The target was a ribosomal protein S18 acetylase RimI-like enzyme from Runella: MAHFRIATTNDIETIAHLHAASWKTTYRGMLSDDYLDNHVTADRIKVWTERIEQPAENQRIILCVDDQERAMGFVCAYGSSTDPFGTFIDNLHAAPELKGRGVGRKLMRKVYEWSLEVYHQPKLYLKVLEDNLPARGFYEKVGGTNQATLTEVMPGGSTVKACRFVWDTFEF

The starting binder was a nanobody (VHH) of 116 residues: QVQLVESGGGLVQPGGRLRLSCAASGFLFSNRNLQWYRQSPGTERELVAAIGHIGGKTDYGDSVKGRFTISRDNAKTTVYLEMNSLKPEDTATYYCSANPTFKAYWGRGTQVTVSS

Folding the sequences together gives this model.
Amino acid sequence: MAHFRIATTNDIETIAHLHAASWKTTYRGMLSDDYLDNHVTADRIKVWTERIEQPAENQRIILCVDDQERAMGFVCAYGSSTDPFGTFIDNLHAAPELKGRGVGRKLMRKVYEWSLEVYHQPKLYLKVLEDNLPARGFYEKVGGTNQATLTEVMPGGSTVKACRFVWDTFEF
Amino acid sequence: QVQLVESGGGLVQPGGRLRLSCAASGFLFSNRNLQWYRQSPGTERELVAAIGHIGGKTDYGDSVKGRFTISRDNAKTTVYLEMNSLKPEDTATYYCSANPTFKAYWGRGTQVTVSS
Repeated sequence: MAHFRIATTNDIETIAHLHAASWKTTYRGMLSDDYLDNHVTADRIKVWTERIEQPAENQRIILCVDDQERAMGFVCAYGSSTDPFGTFIDNLHAAPELKGRGVGRKLMRKVYEWSLEVYHQPKLYLKVLEDNLPARGFYEKVGGTNQATLTEVMPGGSTVKACRFVWDTFEF
Repeated sequence: QVQLVESGGGLVQPGGRLRLSCAASGFLFSNRNLQWYRQSPGTERELVAAIGHIGGKTDYGDSVKGRFTISRDNAKTTVYLEMNSLKPEDTATYYCSANPTFKAYWGRGTQVTVSS
């Protein structure tokens, strides 16, 4: 049974390792092999340490866990009442062995509920690499609209094309 | 609080040089990719240059390759853009940016005007 809770400092390594593992497989061919093979894990530990220990005021990190507190996925979002595209989802990841269990949709619903409650903001958006076809397919299935293609800078200095997906509401 | 403050813009003749600086505070600078973007009125922001936080890998927009150089000084928490052989089409507001993924922090910009 899935449980949702706000991440704490005890979750830093869990989140960082989940994020790094996801990138090593999903972003192969999009980010450099050197970054993915030699740097991504340490880099993600540093990033998640900073985010969790020194959170922005509008930041929310939600962890999805099973009955044994094993991590199933996480989401990091930044709420806004004024952003023209709404509340921003910076990261949404599920454990590879748990794909297809609706963890991603449930995490997005939790962000949506928080965004409505705290920011009175029904709109959500995120960015997904153009070449990440499985993730784009998922976002389309949950009602997202591919609004624009953007040039983005990824860790290691590489540039990529990313799609901005937008929701006017999230009812899934 | 995060701050990014650009400086070094100004009016310069075609073929001239400028060095832009962006002083950063309020975040762990060494953990961030750093970028310069530019925007002319009526256009979208375009990537000018990027520098990675691991290994210092750089990337450049096609229109500035060979003319611009991005660098960073982690001890001074500053990113630089050396701009050589400036052209009128380089006229824009230049913004520095920092991000660990897609979440970006932006400065207020510095104006560069290239005209005779």

The site on the target spanned helices bearing Tyr35, Asp43, Arg44, Val47 and Glu50, strands bearing Phe88, Asp90, Lys127, Val153 and Met154, and a loop at Pro155 and Gly156. Residues are numbered sequentially along each chain, not by an antibody scheme.

Every structure here was predicted, and every verdict on binding was computed from those models rather than measured. Each candidate made one or two swaps in the baseline, the best nanobody so far, within its complementarity-determining regions (CDRs). The starting nanobody could not be placed reliably on the target.

## Candidate 1: positions 53 and 102

Glutamine in place of His53 in CDR2, with leucine in place of Phe102 in CDR3, was predicted to destabilize the complex. Both swaps removed a flat ring, but neither design had a trustworthy pose, so no lost contact could be identified.

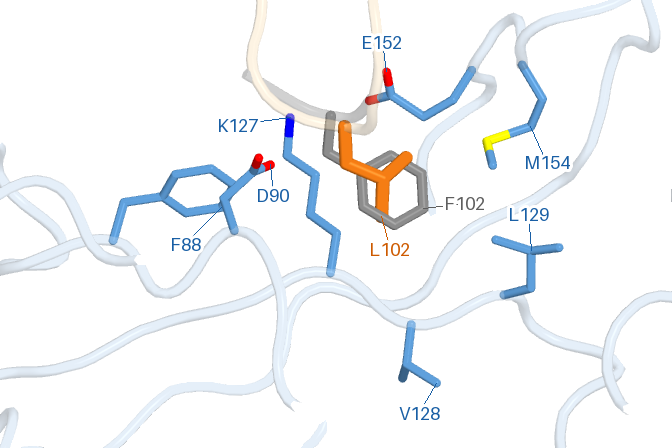
Leucine in place of binder Phe102, with the old side chain gray, the new one orange, and target residues including Phe88, Asp90 and Leu129 blue. Throughout, dashed lines are the polar contacts of just the one model drawn; the text follows the consensus of the predictions, so the two can differ.

## Candidate 2: position 57

With histidine in place of Lys57 in CDR2, the prediction was a less stable complex. A long, positive side chain became a shorter, mostly neutral ring. The binding position remained uncertain, leaving open whether charge or reach mattered.

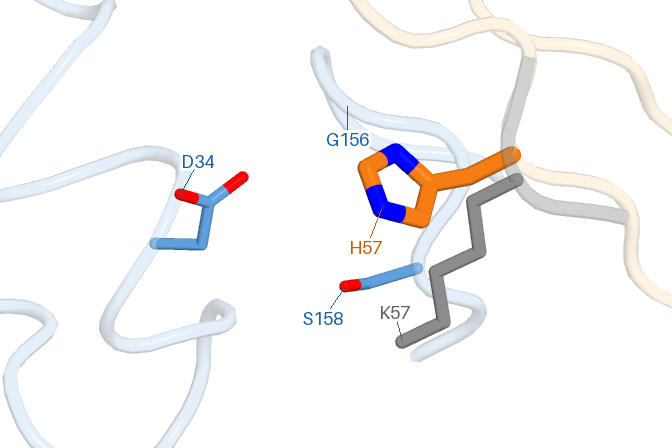
Histidine in place of binder Lys57, with target Asp34, Gly156 and Ser158.

## Candidate 3: positions 51 and 54

Phenylalanine in place of Ile51 and leucine in place of Ile54 left predicted stability about the same. These CDR2 swaps altered shape while keeping both positions hydrophobic. No dependable pose emerged, and the baseline was kept.

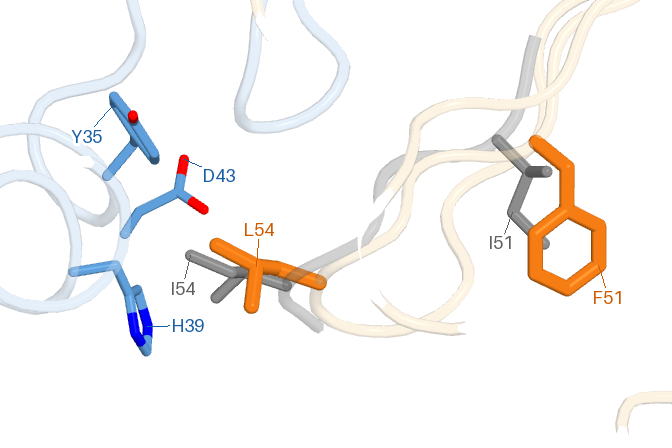
Leucine in place of binder Ile54 and phenylalanine in place of Ile51, with target Tyr35, His39 and Asp43.

## Candidate 4: position 50

Isoleucine in place of Ala50 in CDR2 was predicted to destabilize the complex. A methyl group became a much larger, branched side chain. The position may have had little room, though there were no reliable contacts to confirm this.

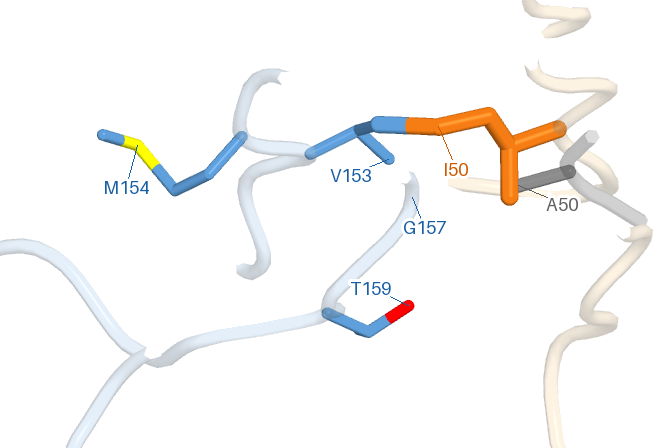
Isoleucine in place of binder Ala50, with target Val153, Met154, Gly157 and Thr159.

## Candidate 5: positions 33 and 100

This candidate carried valine in place of Asn33 in CDR1 and phenylalanine in place of Pro100 in CDR3, and its computed stability fell. It gave up a hydrogen-bonding amide and traded a backbone constraint for aromatic bulk. Without a settled pose, the cause stayed unclear.

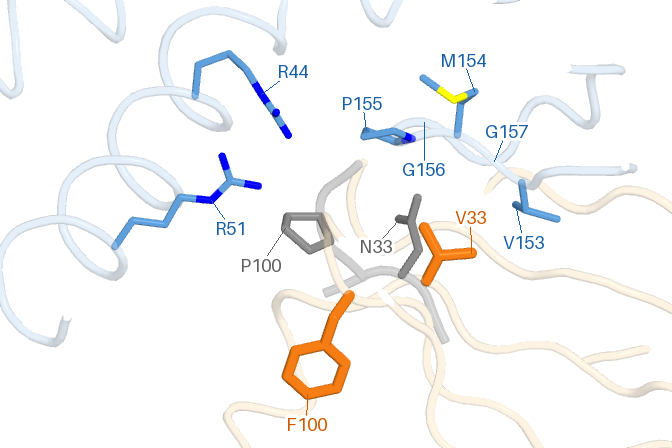
Valine in place of binder Asn33 and phenylalanine in place of Pro100, with target residues including Arg44, Arg51, Val153 and Pro155.

## Candidate 6: positions 54 and 59

Leucine in place of Ile54, now paired with glutamate in place of Asp59, destabilized the modelled complex. Both CDR2 swaps were conservative, one moving a branch point and the other lengthening an acid by one carbon. The pose was too uncertain to explain the loss.

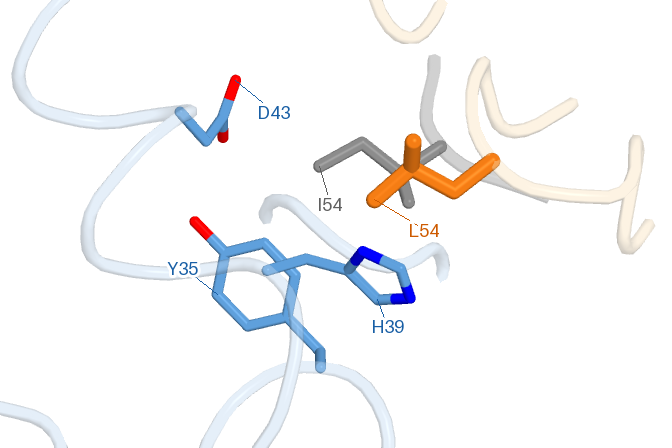
Leucine in place of binder Ile54, with target Tyr35, His39 and Asp43.

## Candidate 7: position 102

Tyrosine in place of Phe102 was predicted to destabilize the complex. The only addition was a hydroxyl, suggesting that this CDR3 ring suited its role better without a polar tip. No firm contacts were available to test that inference.

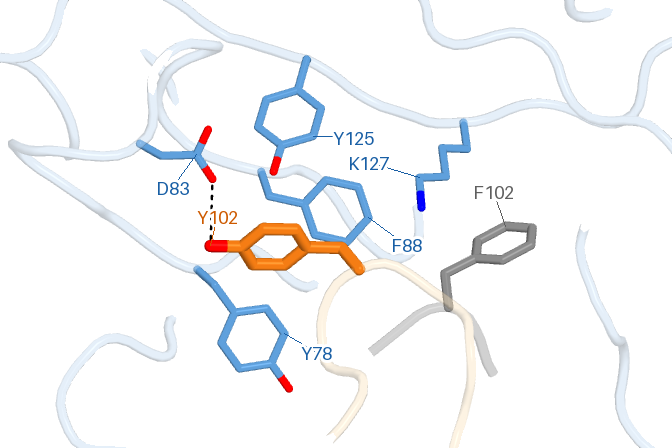
Tyrosine in place of binder Phe102, with the old binder overlaid on the new pose and target residues including Tyr78, Phe88 and Lys127.

## Candidate 8: positions 27 and 33

Two CDR1 swaps, tyrosine in place of Phe27 and arginine in place of Asn33, lowered predicted stability. They added a hydroxyl and a long, positive side chain without settling the pose. Both candidates lacking Asn33 had now fared worse, but each carried a second swap that could have been responsible.

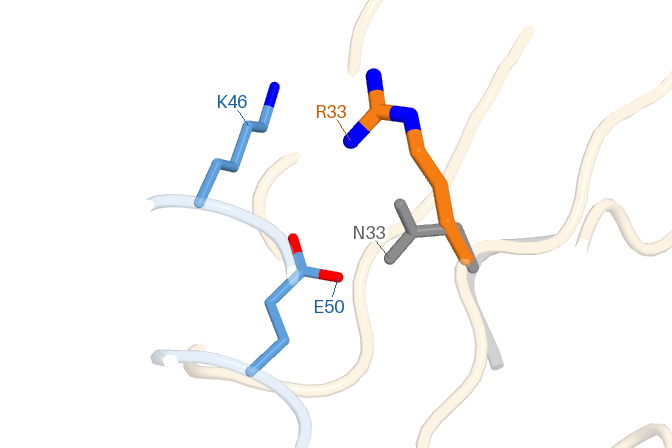
Arginine in place of binder Asn33, with target Lys46 and Glu50 and the old binder superimposed on the new pose.

## Candidate 9: positions 99 and 100

Aspartate in place of Asn99 and serine in place of Pro100 were together expected to destabilize the complex. CDR3 gained a negative charge and probably some flexibility, which can make a loop costlier to order on binding. Its placement remained unresolved.

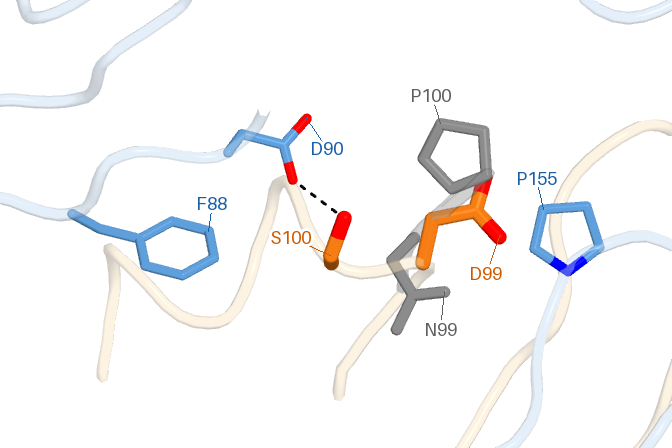
Aspartate in place of binder Asn99 and serine in place of Pro100, with target Phe88, Asp90 and Pro155 and the old binder overlaid on the new pose.

## Candidate 10: positions 32 and 51

With aspartate in place of Arg32 in CDR1 and tyrosine in place of Ile51 in CDR2, the complex was computed to be less stable. One swap reversed a charge, and the other enlarged a side chain that usually points into the nanobody's core. Either could have hurt, and there was no reliable pose to distinguish them.

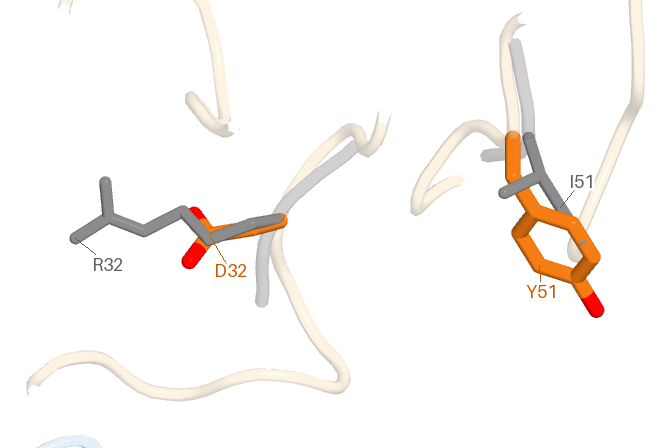
Aspartate in place of binder Arg32 and tyrosine in place of Ile51, with the old binder overlaid on the new pose and no target residue near enough to draw.

## Candidate 11: position 50

Valine in place of Ala50 was predicted to destabilize the complex. Contacts again offered no explanation, but valine and isoleucine had now each lost as single swaps. This CDR2 position seemed to prefer a small, unbranched residue.

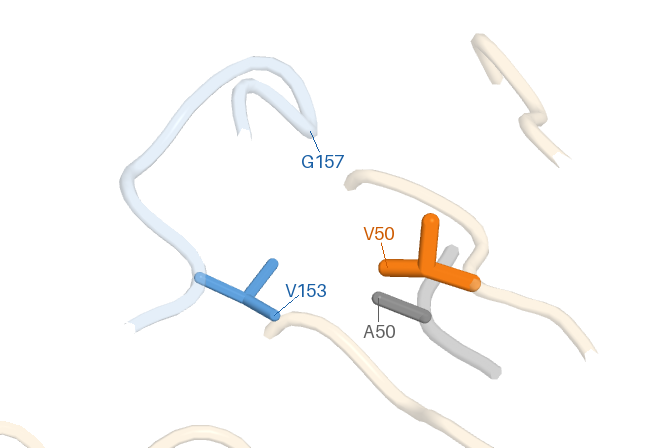
Valine in place of binder Ala50, with target Val153 and Gly157.

## Candidate 12: positions 28 and 57

Histidine in place of Leu28 in CDR1, alongside leucine in place of Lys57 in CDR2, reduced modelled stability. Losing the lysine may have contributed, as in candidate 2, but the pose was still undetermined. The starting nanobody remained the baseline.

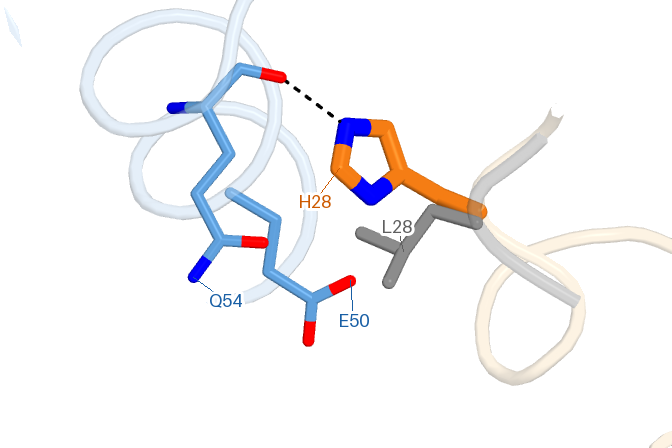
Histidine in place of binder Leu28, with target Glu50 and Gln54 and the old binder superimposed on the new pose.

## Candidate 13: positions 28 and 53

Threonine in place of Leu28 and asparagine in place of His53 were predicted to stabilize the complex, and both entered the baseline. Where the old residues had no assignable contacts, there was now a credible pose. In CDR1, the backbone of Thr28 hydrogen-bonded to target Glu50. In CDR2, Asn53 hydrogen-bonded to target Asp43 and to the backbone of target Gly156.

An asparagine amide can both donate and accept hydrogen bonds, which plausibly suited a spot between an acidic helix residue and a loop backbone. Because the swaps arrived together, neither could take sole credit.

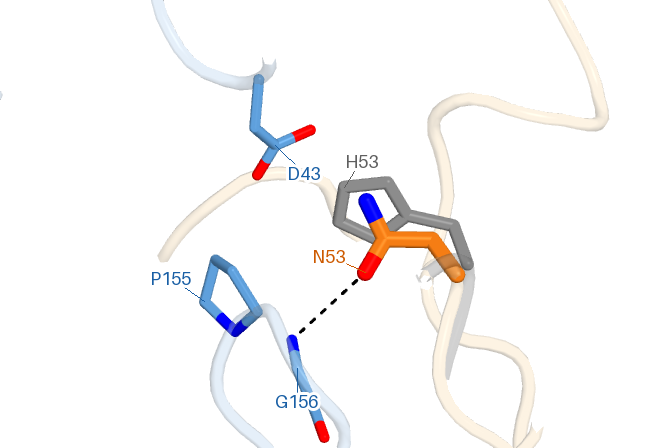
Asparagine in place of binder His53, with target Asp43, Pro155 and Gly156.

## Candidate 14: position 100

Valine in place of Pro100 stabilized the modelled complex and was carried forward. Like the proline, this CDR3 valine rested against target Val47 and hydrogen-bonded through its backbone to target Arg44, so its own contacts did not explain the gain.

Elsewhere, binder Thr28 gained a side-chain hydrogen bond to target Glu50, while binder Asn33 lost its packing against target Pro155. Removing proline's ring may have let the nanobody settle differently while keeping a compact hydrophobic group against the helix.

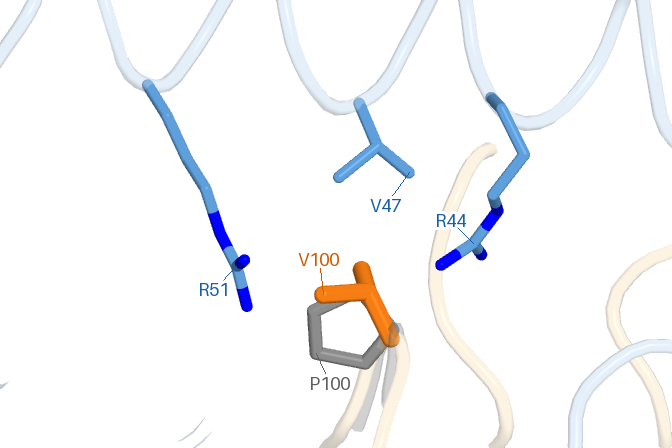
Valine in place of binder Pro100, with target Arg44, Val47 and Arg51.

## Candidate 15: positions 28 and 55

Isoleucine in place of Thr28, with aspartate in place of Gly55 in CDR2, was predicted to stabilize the complex greatly, making this the new baseline. Binder Ile28 kept the backbone hydrogen bond to target Glu50 and exchanged threonine's side-chain bond for packing against that residue. Glutamate has a nonpolar stem beneath its charged tip, which a hydrophobic neighbour can cover.

Binder Gly55 had made no consistent contact, whereas Asp55 lay near target Asp34, a pairing of like charges that would ordinarily repel. The aspartate might have helped shape its loop, or it might have been a cost that the isoleucine outweighed. Neither swap was tried alone.

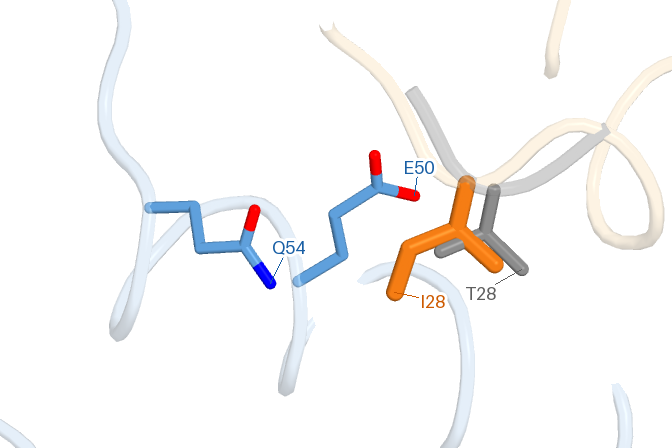
Isoleucine in place of binder Thr28, with target Glu50 and Gln54.

## Candidate 16: positions 28 and 100

With serine in place of Ile28 and isoleucine in place of Val100, predicted stability fell, and the baseline stood. Binder Ser28 retained the backbone bond to target Glu50 but lost the packing. Binder Ile100 still touched target Val47 but lost the backbone bond to target Arg44, and binder Thr101 and Lys103 no longer packed against target Asp90.

Serine was probably too small to cover the glutamate, and the extra carbon at position 100 may have displaced CDR3. Their shares of the loss could not be separated.

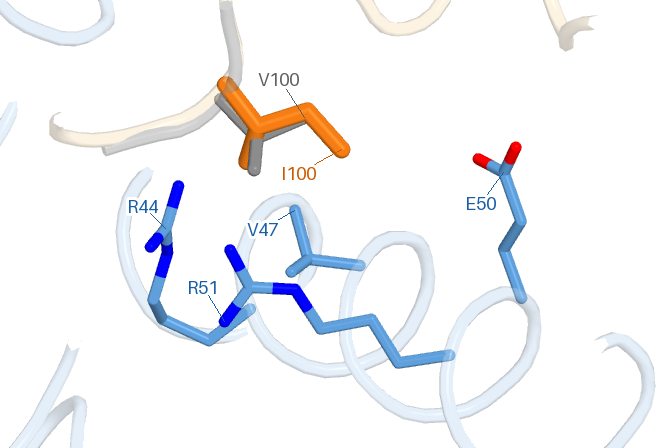
Isoleucine in place of binder Val100, with target Arg44, Val47, Glu50 and Arg51.

## The resulting nanobody

The best design overall was candidate 15: QVQLVESGGGLVQPGGRLRLSCAASGFIFSNRNLQWYRQSPGTERELVAAIGNIDGKTDYGDSVKGRFTISRDNAKTTVYLEMNSLKPEDTATYYCSANVTFKAYWGRGTQVTVSS

It carried isoleucine in place of Leu28, asparagine in place of His53, aspartate in place of Gly55 and valine in place of Pro100. Its complex was predicted to be far more stable than the starting one, with moderate confidence in the modelled interface.

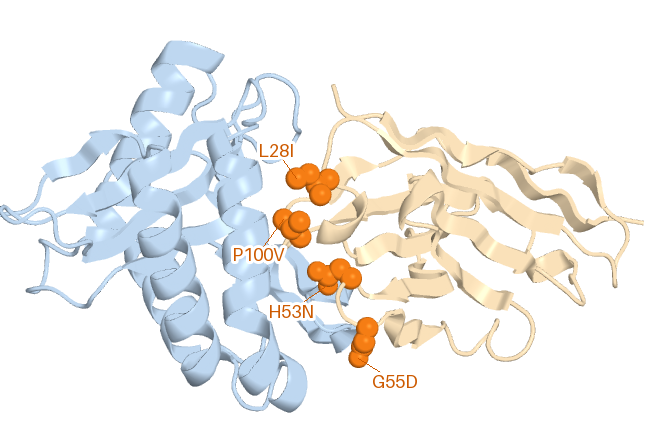
The whole final complex, with the target pale blue, the binder pale orange and the side chains that differ from the start as orange spheres.

## What the predictions favored

Along the target's helices, the predictions favored polar partners for the acids, flanked by hydrophobic packing. Target Glu50 received packing from binder Ile28, a hydrogen bond from Asn31 and a salt bridge from Arg32. Binder Asn53 bonded to target Asp43, while binder Ile54 lay against target Tyr35, His39 and Asp43.

In CDR3, they favored a compact valine at position 100, with its backbone and the neighbouring Thr101 both bonded to target Arg44. Binder Phe102 supplied a nonpolar ring among target Phe88, Lys127, Leu129, Glu152, Met154 and Ala162, and the backbones of binder Phe102 and Lys103 bonded to target Asp90. Target Val153 was enclosed by binder Asn33, Gln35, Ala50 and framework Leu47, a snug arrangement that may explain the preference for alanine.

The clearest things to avoid, each disfavored as a single swap, were branched bulk at binder position 50, histidine at 57 and tyrosine at 102. Paired swaps gave weaker warnings against replacing binder Arg32 or Asn33, and against combining serine at 28 with isoleucine at 100.